# Shaping a minibinder against a Rhodopirellula reverse transcriptase

The target is an RNA-directed DNA polymerase (reverse transcriptase) from Rhodopirellula, or possibly one domain of it.

Target sequence: MDRFSCQRSLTCAGPLSTFRGQFHFKQRASEIFRKSRGVSMKSRLSEFRSYAMGWMGYFALDQVRTTFVTLDKWLRRRVRACYWKQWKKSKTRLKHLISLGVSYRVARGFAMSGKGAWRLSMTSGVQRALSIEYLTAEGLLNLEERWHSFAPLRRTA

Starting binder sequence: DDDDGFPPEERREILQHFRLGLLYFRRLGISDEEALERLVRGVFPPDEDGDFEPDKERFRRLFFRFVRRQ

The predicted pose of the binder on its target:
Amino acid sequence: MDRFSCQRSLTCAGPLSTFRGQFHFKQRASEIFRKSRGVSMKSRLSEFRSYAMGWMGYFALDQVRTTFVTLDKWLRRRVRACYWKQWKKSKTRLKHLISLGVSYRVARGFAMSGKGAWRLSMTSGVQRALSIEYLTAEGLLNLEERWHSFAPLRRTA
Amino acid sequence: DDDDGFPPEERREILQHFRLGLLYFRRLGISDEEALERLVRGVFPPDEDGDFEPDKERFRRLFFRFVRRQ
């Protein structure tokens, strides 16, 4: 049950500093991905990378792996929903899904859906199209991988 | 169907996060109602058009049910 050790300690006074860091990270990430007008996703992902690299250097040294696995899941859902919302129209969504390798029939079903970006960000079709590999190639930082790169420093600290 | 758009394990993590958030904001003198509003805004993607207000309302009700049962 080592995977829950940090989460169990969240009921103690120490967990409040972890919460504060997570809360500020989420606020800043949300601001970056709210700048939809006149700013490309590539520019947003670059801006996020710059912020997250600095923040990880501050936050990562005394945190456990699962903290960043959880934040990565939170982040990817936000980024996927942001892509979906920026596409806006069914025609644009269909075009992008097809370009990302979704079959026409499946892409049409998602593009014509009346569901909002929040619900669609959990669908297997959106997750397959906007895969972890795709998002990484677009420039989205992987927090767990970054956290893992600090392992030598945590052992000497 | 208790579909709030989260897998069960993710829901547990969010509930733990919110409990710590309420504690954190109380120490800053922020009411639970205002704290919850700030926390809920951090759950959903950026919402420039208010598209998620029904989902936010549903999530608030589900969250209070879980808190009250504990």

Nothing here has been measured: every structure and outcome is a computed prediction.

## The binder's helices and loops

Round 1 makes G21Q, F44W and F52I, one in each binder helix. In terms of predicted binding, this is a large step backward from the starting design. The variant cannot be placed reliably on the target. Both original phenylalanines rest on target W118, so reshaping them may spoil that fit, though Q21 could also crowd target F19.

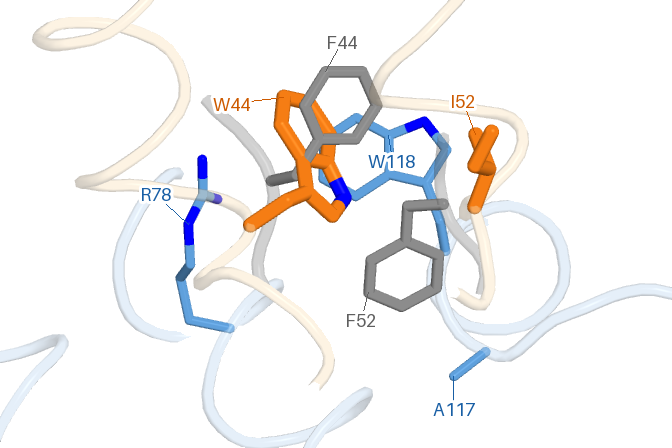
F44W and F52I overlaid on the earlier pose near target R78, A117 and W118, with old side chains gray, new ones orange and target residues blue. These views use one predicted model apiece and draw its polar contacts as dashes; the discussion ignores those that don't recur across predictions.

Round 2 sets Q16W, Y24D and D55N against the running best, still the start, and the computed outcome is strongly negative, with no dependable pose. Binder Y24 in helix 1 loses the ring that covers target F19 and R20, while D55 in helix 3 loses the charge that pairs with target R119. Either loss could contribute.

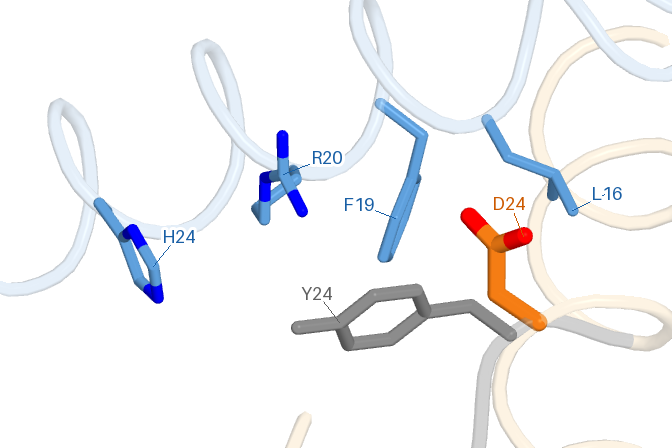
Y24D overlaid on the earlier pose near target L16, F19, R20 and H24.

Round 3 tests D3W, L39K and P45Y; the predicted verdict is detrimental, and the binder's placement becomes uncertain. Originally, binder D3 pairs with target R119, L39 lies against target F19 and F23, and P45 meets target A81 and W118. Burying a charged lysine against the phenylalanines is one plausible cost.

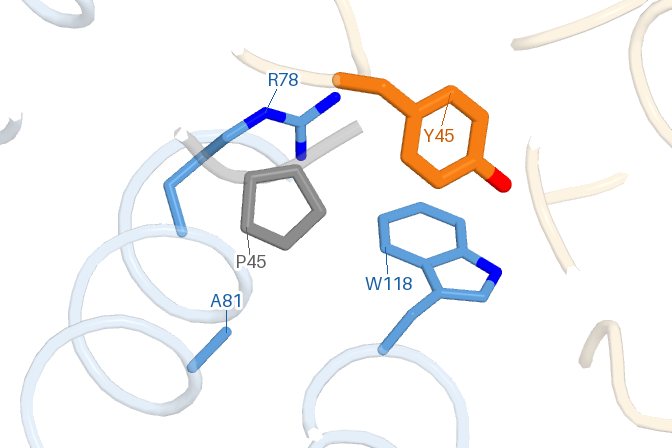
P45Y overlaid on the earlier pose near target R78, A81 and W118.

In round 4, the model estimates that H17W and V43Y together boost binding. In helix 1, histidine reaches only target F19, whereas the broader tryptophan spans F19, F23 and K26. In helix 2, Y43 keeps valine's contact with target W118 and its backbone hydrogen bond to R78. Wider nonpolar coverage may outweigh a few contacts lost elsewhere. Both mutations enter the running best.

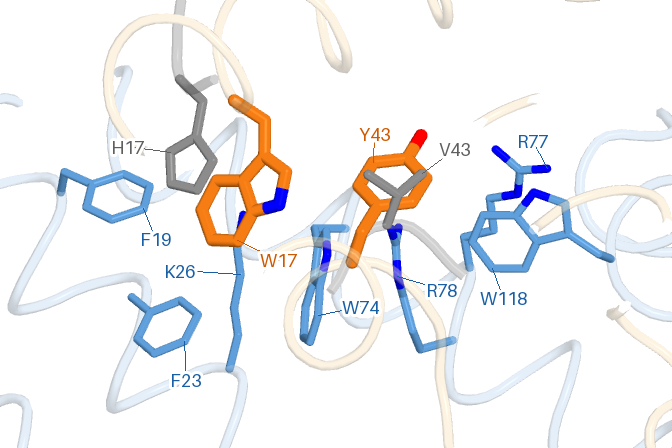
H17W and V43Y with target F19, F23, K26, W74, R77, R78 and W118.

## Around the target's aromatic patches

Round 5 makes G5Q, R38I and E48W, a step backward from the running best in predicted binding. Loop residue E48 only grazes the target, while tryptophan spreads over target R34, K35, A81, C82 and K85. However, binder F25 leaves target F23 and binder F52 leaves target A117, so the new packing may come at the expense of the existing fit.

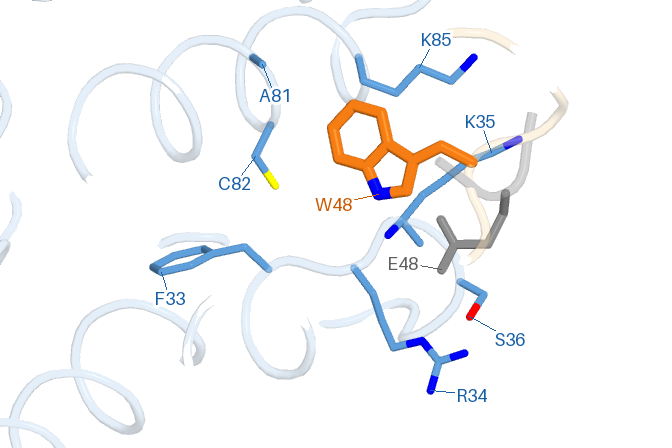
E48W with target R34, K35, A81, C82 and K85.

Round 6 compares R41E in helix 2 with the running best, and computed binding is flat. Either side chain merely brushes target S30, which may explain why reversing the charge matters so little. The mutation is not kept.

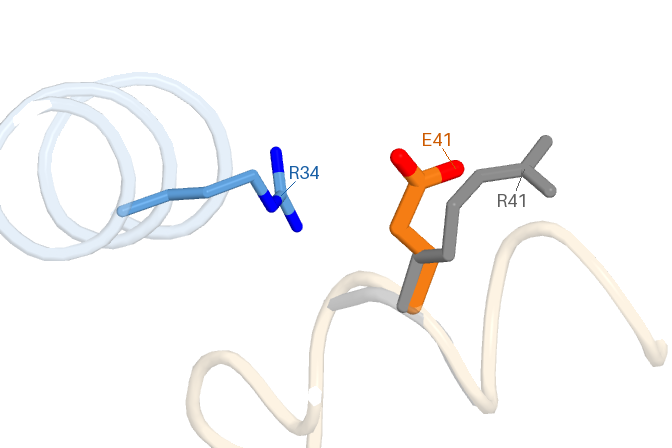
R41E with target R34.

Round 7 tests E13M in helix 1; the predicted verdict is detrimental. The glutamate has no consistent partner in the running best, and methionine gains contact with target W74. Elsewhere, binder D47 loses its salt bridge to target K85 while other contacts form, leaving no clear explanation.

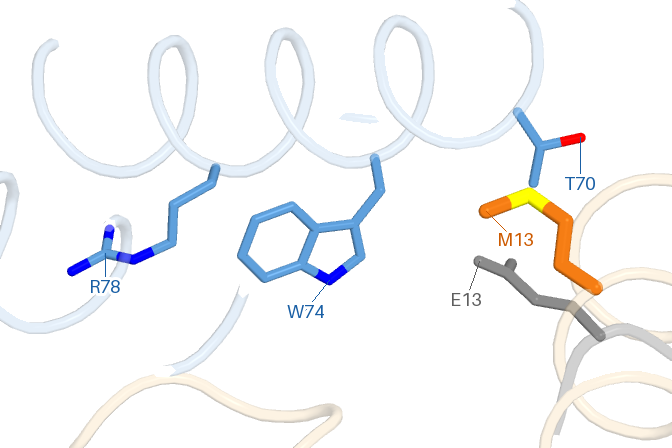
E13M with target T70, W74 and R78.

In round 8, the model estimates that W17A, G21L and F52D greatly diminish binding, and it finds no trustworthy pose. The binder gives up one ring against target F19, F23 and K26, and another against target K85, A117 and W118. Stripping both patches probably hurts, though leucine's added bulk may share the blame.

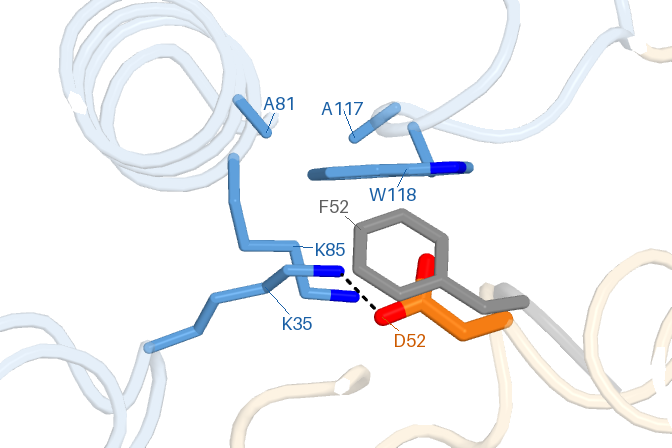
F52D with target K35, A81, K85, A117 and W118.

Round 9 makes E10Q, R19E and D49Y. For predicted binding, this is a long step backward, with no settled placement. Binder E10 in helix 1 loses the charge behind its salt bridge to target R77, while binder R19 and D49 have little or no target contact beforehand. The contacts alone hardly explain so large a drop.

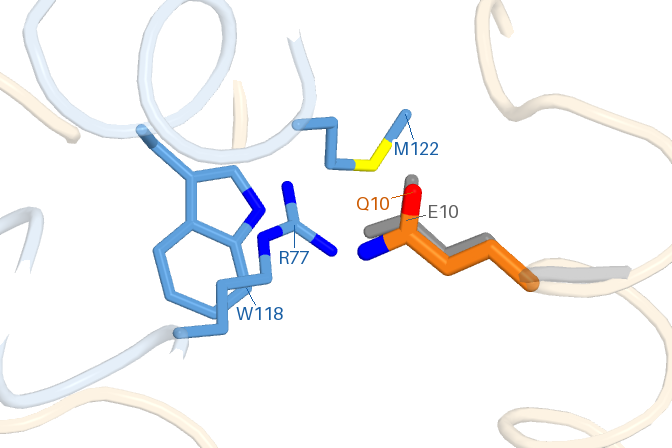
E10Q overlaid on the earlier pose near target R77, W118 and M122.

Round 10 compares R38V in helix 2 with the running best, and the computed outcome is negative. Valine still touches target F23, but binder F25 loses that ring, and binder P45 and F52 lose target W118 and A117, respectively. A short side chain here may support the surrounding packing less well.

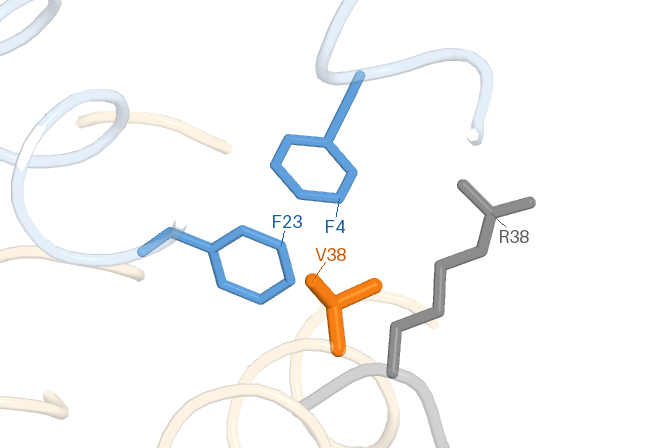
R38V with target F4 and F23.

## Helix 2 and the flanking contacts

Round 11 tests D2E, E9W and G42A; the predicted verdict is beneficial, and all three are carried forward. Binder W9 settles on target T70 and K73, where glutamate had no lasting contact. In helix 2, glycine's glancing contacts give way to alanine packing against target F23, K26 and Q27, with a backbone hydrogen bond to S30. Alanine may fill a small gap and steady the helix, but the pose also shifts, and no single mutation can take the credit.

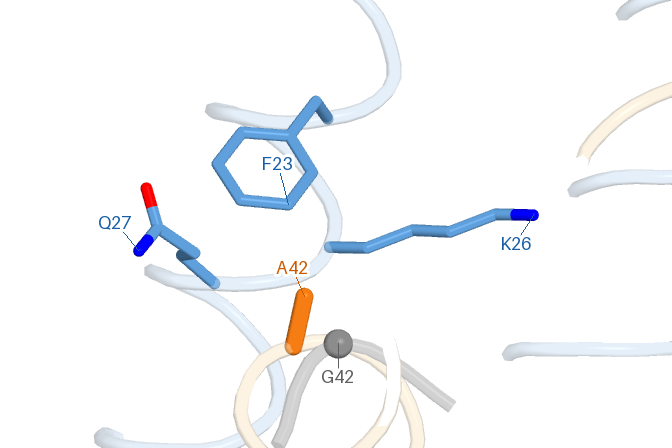
G42A with target F23, K26 and Q27.

In round 12, the model estimates that F6A and F44H diminish binding. Both phenylalanines lie against target W118. Alanine loses that contact, while histidine keeps it and adds a hydrogen bond as the binder shifts. The new bond apparently fails to make up for the lost nonpolar surface.

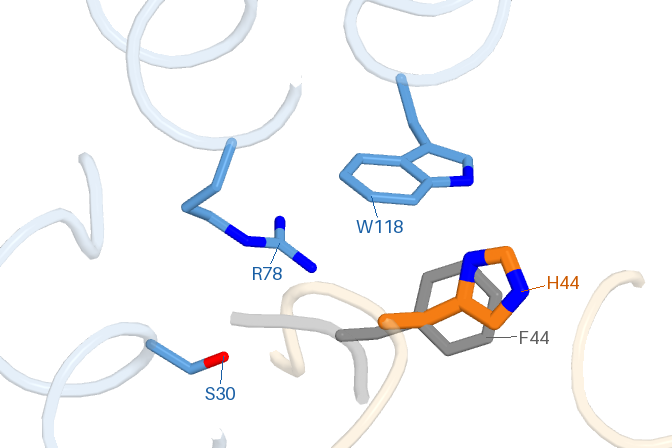
F44H with target S30, R78 and W118.

Round 13 makes W9Y, F25Q and L39M, a setback in modelled binding. Tyrosine does not keep tryptophan's hold on target T70 and K73. Binder F25 and L39 both cover target F19 and F23, whereas their replacements only skim F23. Thinner packing at these sites is the likely cause.

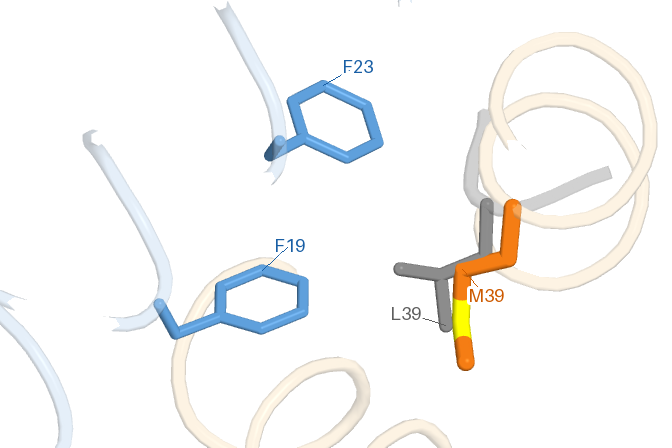
L39M with target F19 and F23.

Round 14 sets A42G, F44Y and D55N against the running best, and the computed outcome is negative. Binder Y44 and N55 still meet target W118, but without its methyl group, position 42 hardly reaches target F23, K26 and Q27. This fits a useful role for alanine without isolating it.

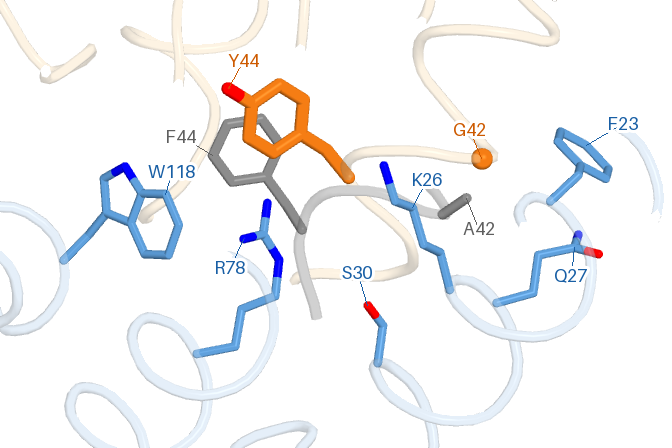
A42G and F44Y with target F23, K26, Q27, S30, R78 and W118.

Round 15 tests G5Q, R38I and D55F; the predicted verdict is inconsequential, and none is kept. Binder Q5 retains a backbone hydrogen bond to target R77 and adds contact with R119. Binder I38 stays on target F23, while position 55 loses target W118. Gains and losses may cancel.

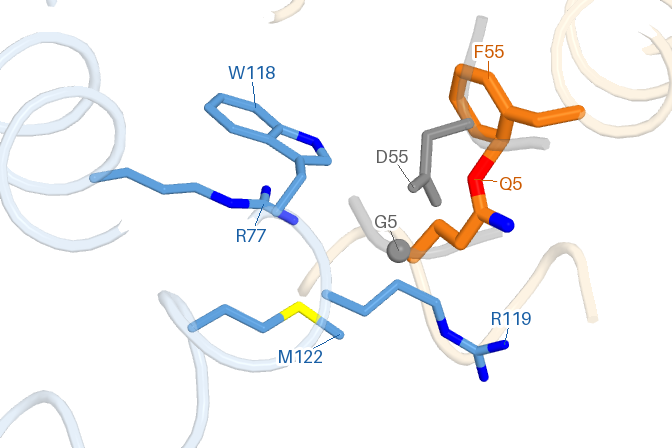
G5Q and D55F with target R77, W118, R119 and M122.

In round 16, the model estimates that F25M, A42W and E48D sharply diminish binding. Binder M25 loses target F19 and F23. Binder W42 still meets target F23 and Q27, but its neighbours R38 and L39 come away from target F23 and F19, respectively. Tryptophan may be prying open a space that suits alanine.

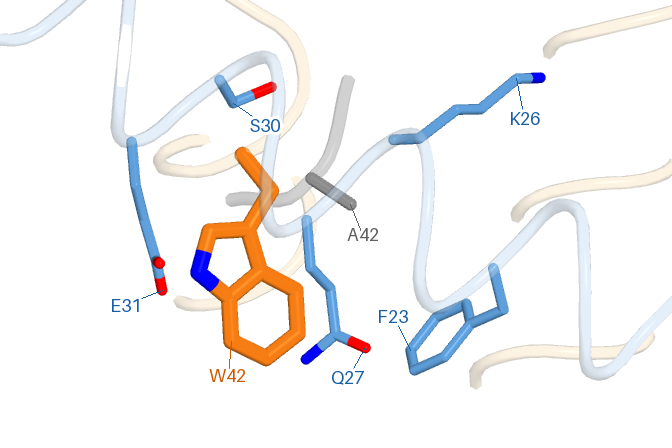
A42W with target F23, K26, Q27, S30 and E31.

## Helix 3, the acidic loop and helix 1

Round 17 makes P54E in helix 3, a step backward from the running best in predicted binding. Neither residue has a regular target partner, and the only contact lost is between binder P45 and target S30. The contacts leave this result unexplained.

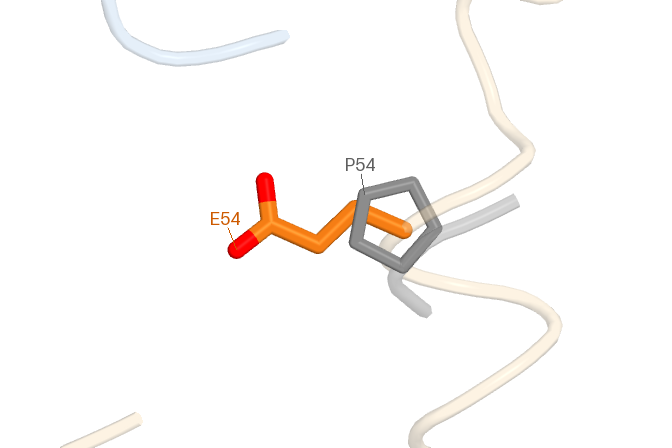
P54E, with no target residue close enough to draw.

Round 18 compares P45G with the running best, and the computed outcome is positive, so it is kept. Proline, just after helix 2, presses against target S30 and R78, while glycine only grazes S30. Nearby, binder Y43 gains a backbone hydrogen bond to target W74. A more flexible loop may let the end of the helix seat better.

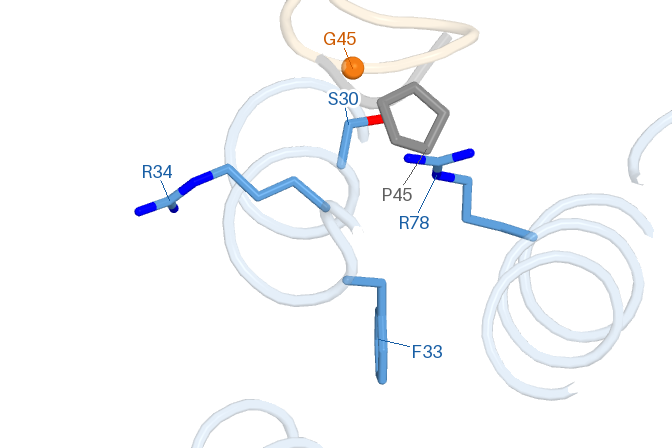
P45G with target S30, F33, R34 and R78.

Round 19 tests E10V, Q16E and E48D; the predicted verdict is beneficial, and all three are kept. Binder position 10 trades a salt bridge with target R77 for nonpolar contact with M122. Binder F6 also reaches target M122, and binder W9 now leans on target R77. Position 16 still has no steady partner, and the shorter D48 gives up target R34, K35 and S36. The new packing around the start of helix 1 plausibly outweighs these losses.

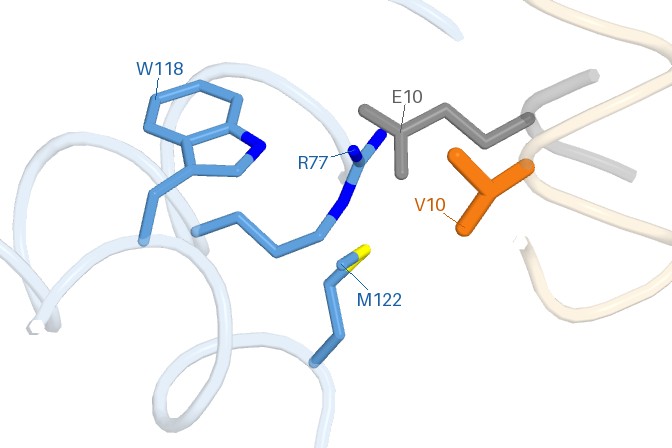
E10V with target R77, W118 and M122.

## The whole interface

The best design overall carries D2E, E9W, E10V, Q16E, H17W, G42A, V43Y, P45G and E48D. It is predicted to bind far better than the start, with a confidently modelled interface.

Final binder sequence: DEDDGFPPWVRREILEWFRLGLLYFRRLGISDEEALERLVRAYFGPDDDGDFEPDKERFRRLFFRFVRRQ

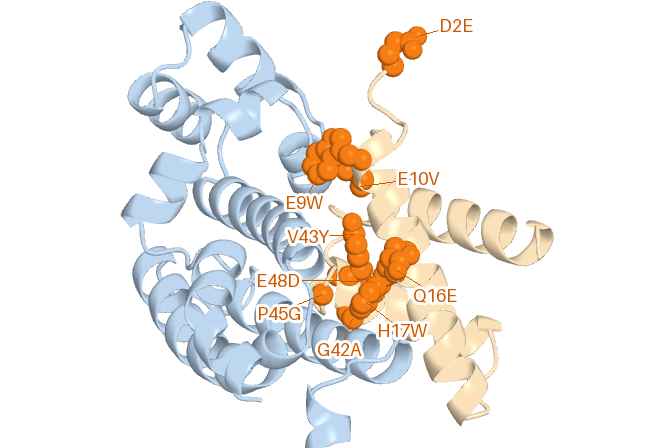
The final complex, with the target pale blue, the binder pale orange and side chains that differ from the start as orange spheres.

The predictions favor broad nonpolar coverage of two target patches. Around target F19 and F23, they favor aromatic side chains at binder positions 17, 24 and 25, supported by leucines at 20 and 39. Around target W118, they favor rings at binder 43, 44 and 52. Binder F6, W9 and V10 extend the packing toward target K73, R77 and M122. Most of these preferences come from grouped mutations, so individual contributions remain uncertain.

Small residues are favored where helix 2 ends, with alanine at 42 and glycine at 45. Acidic binder residues suit the target's surrounding positive charges: E13 pairs with target R77, D49 with target K35 and K85, and D55 with target R119.

The predictions argue against replacing the central nonpolar residues with small or polar ones, and against a bulky residue at binder position 42, valine at 38, methionine at 13 or glutamate at 54. They favor added contact mainly when the binder keeps its fit on both aromatic patches.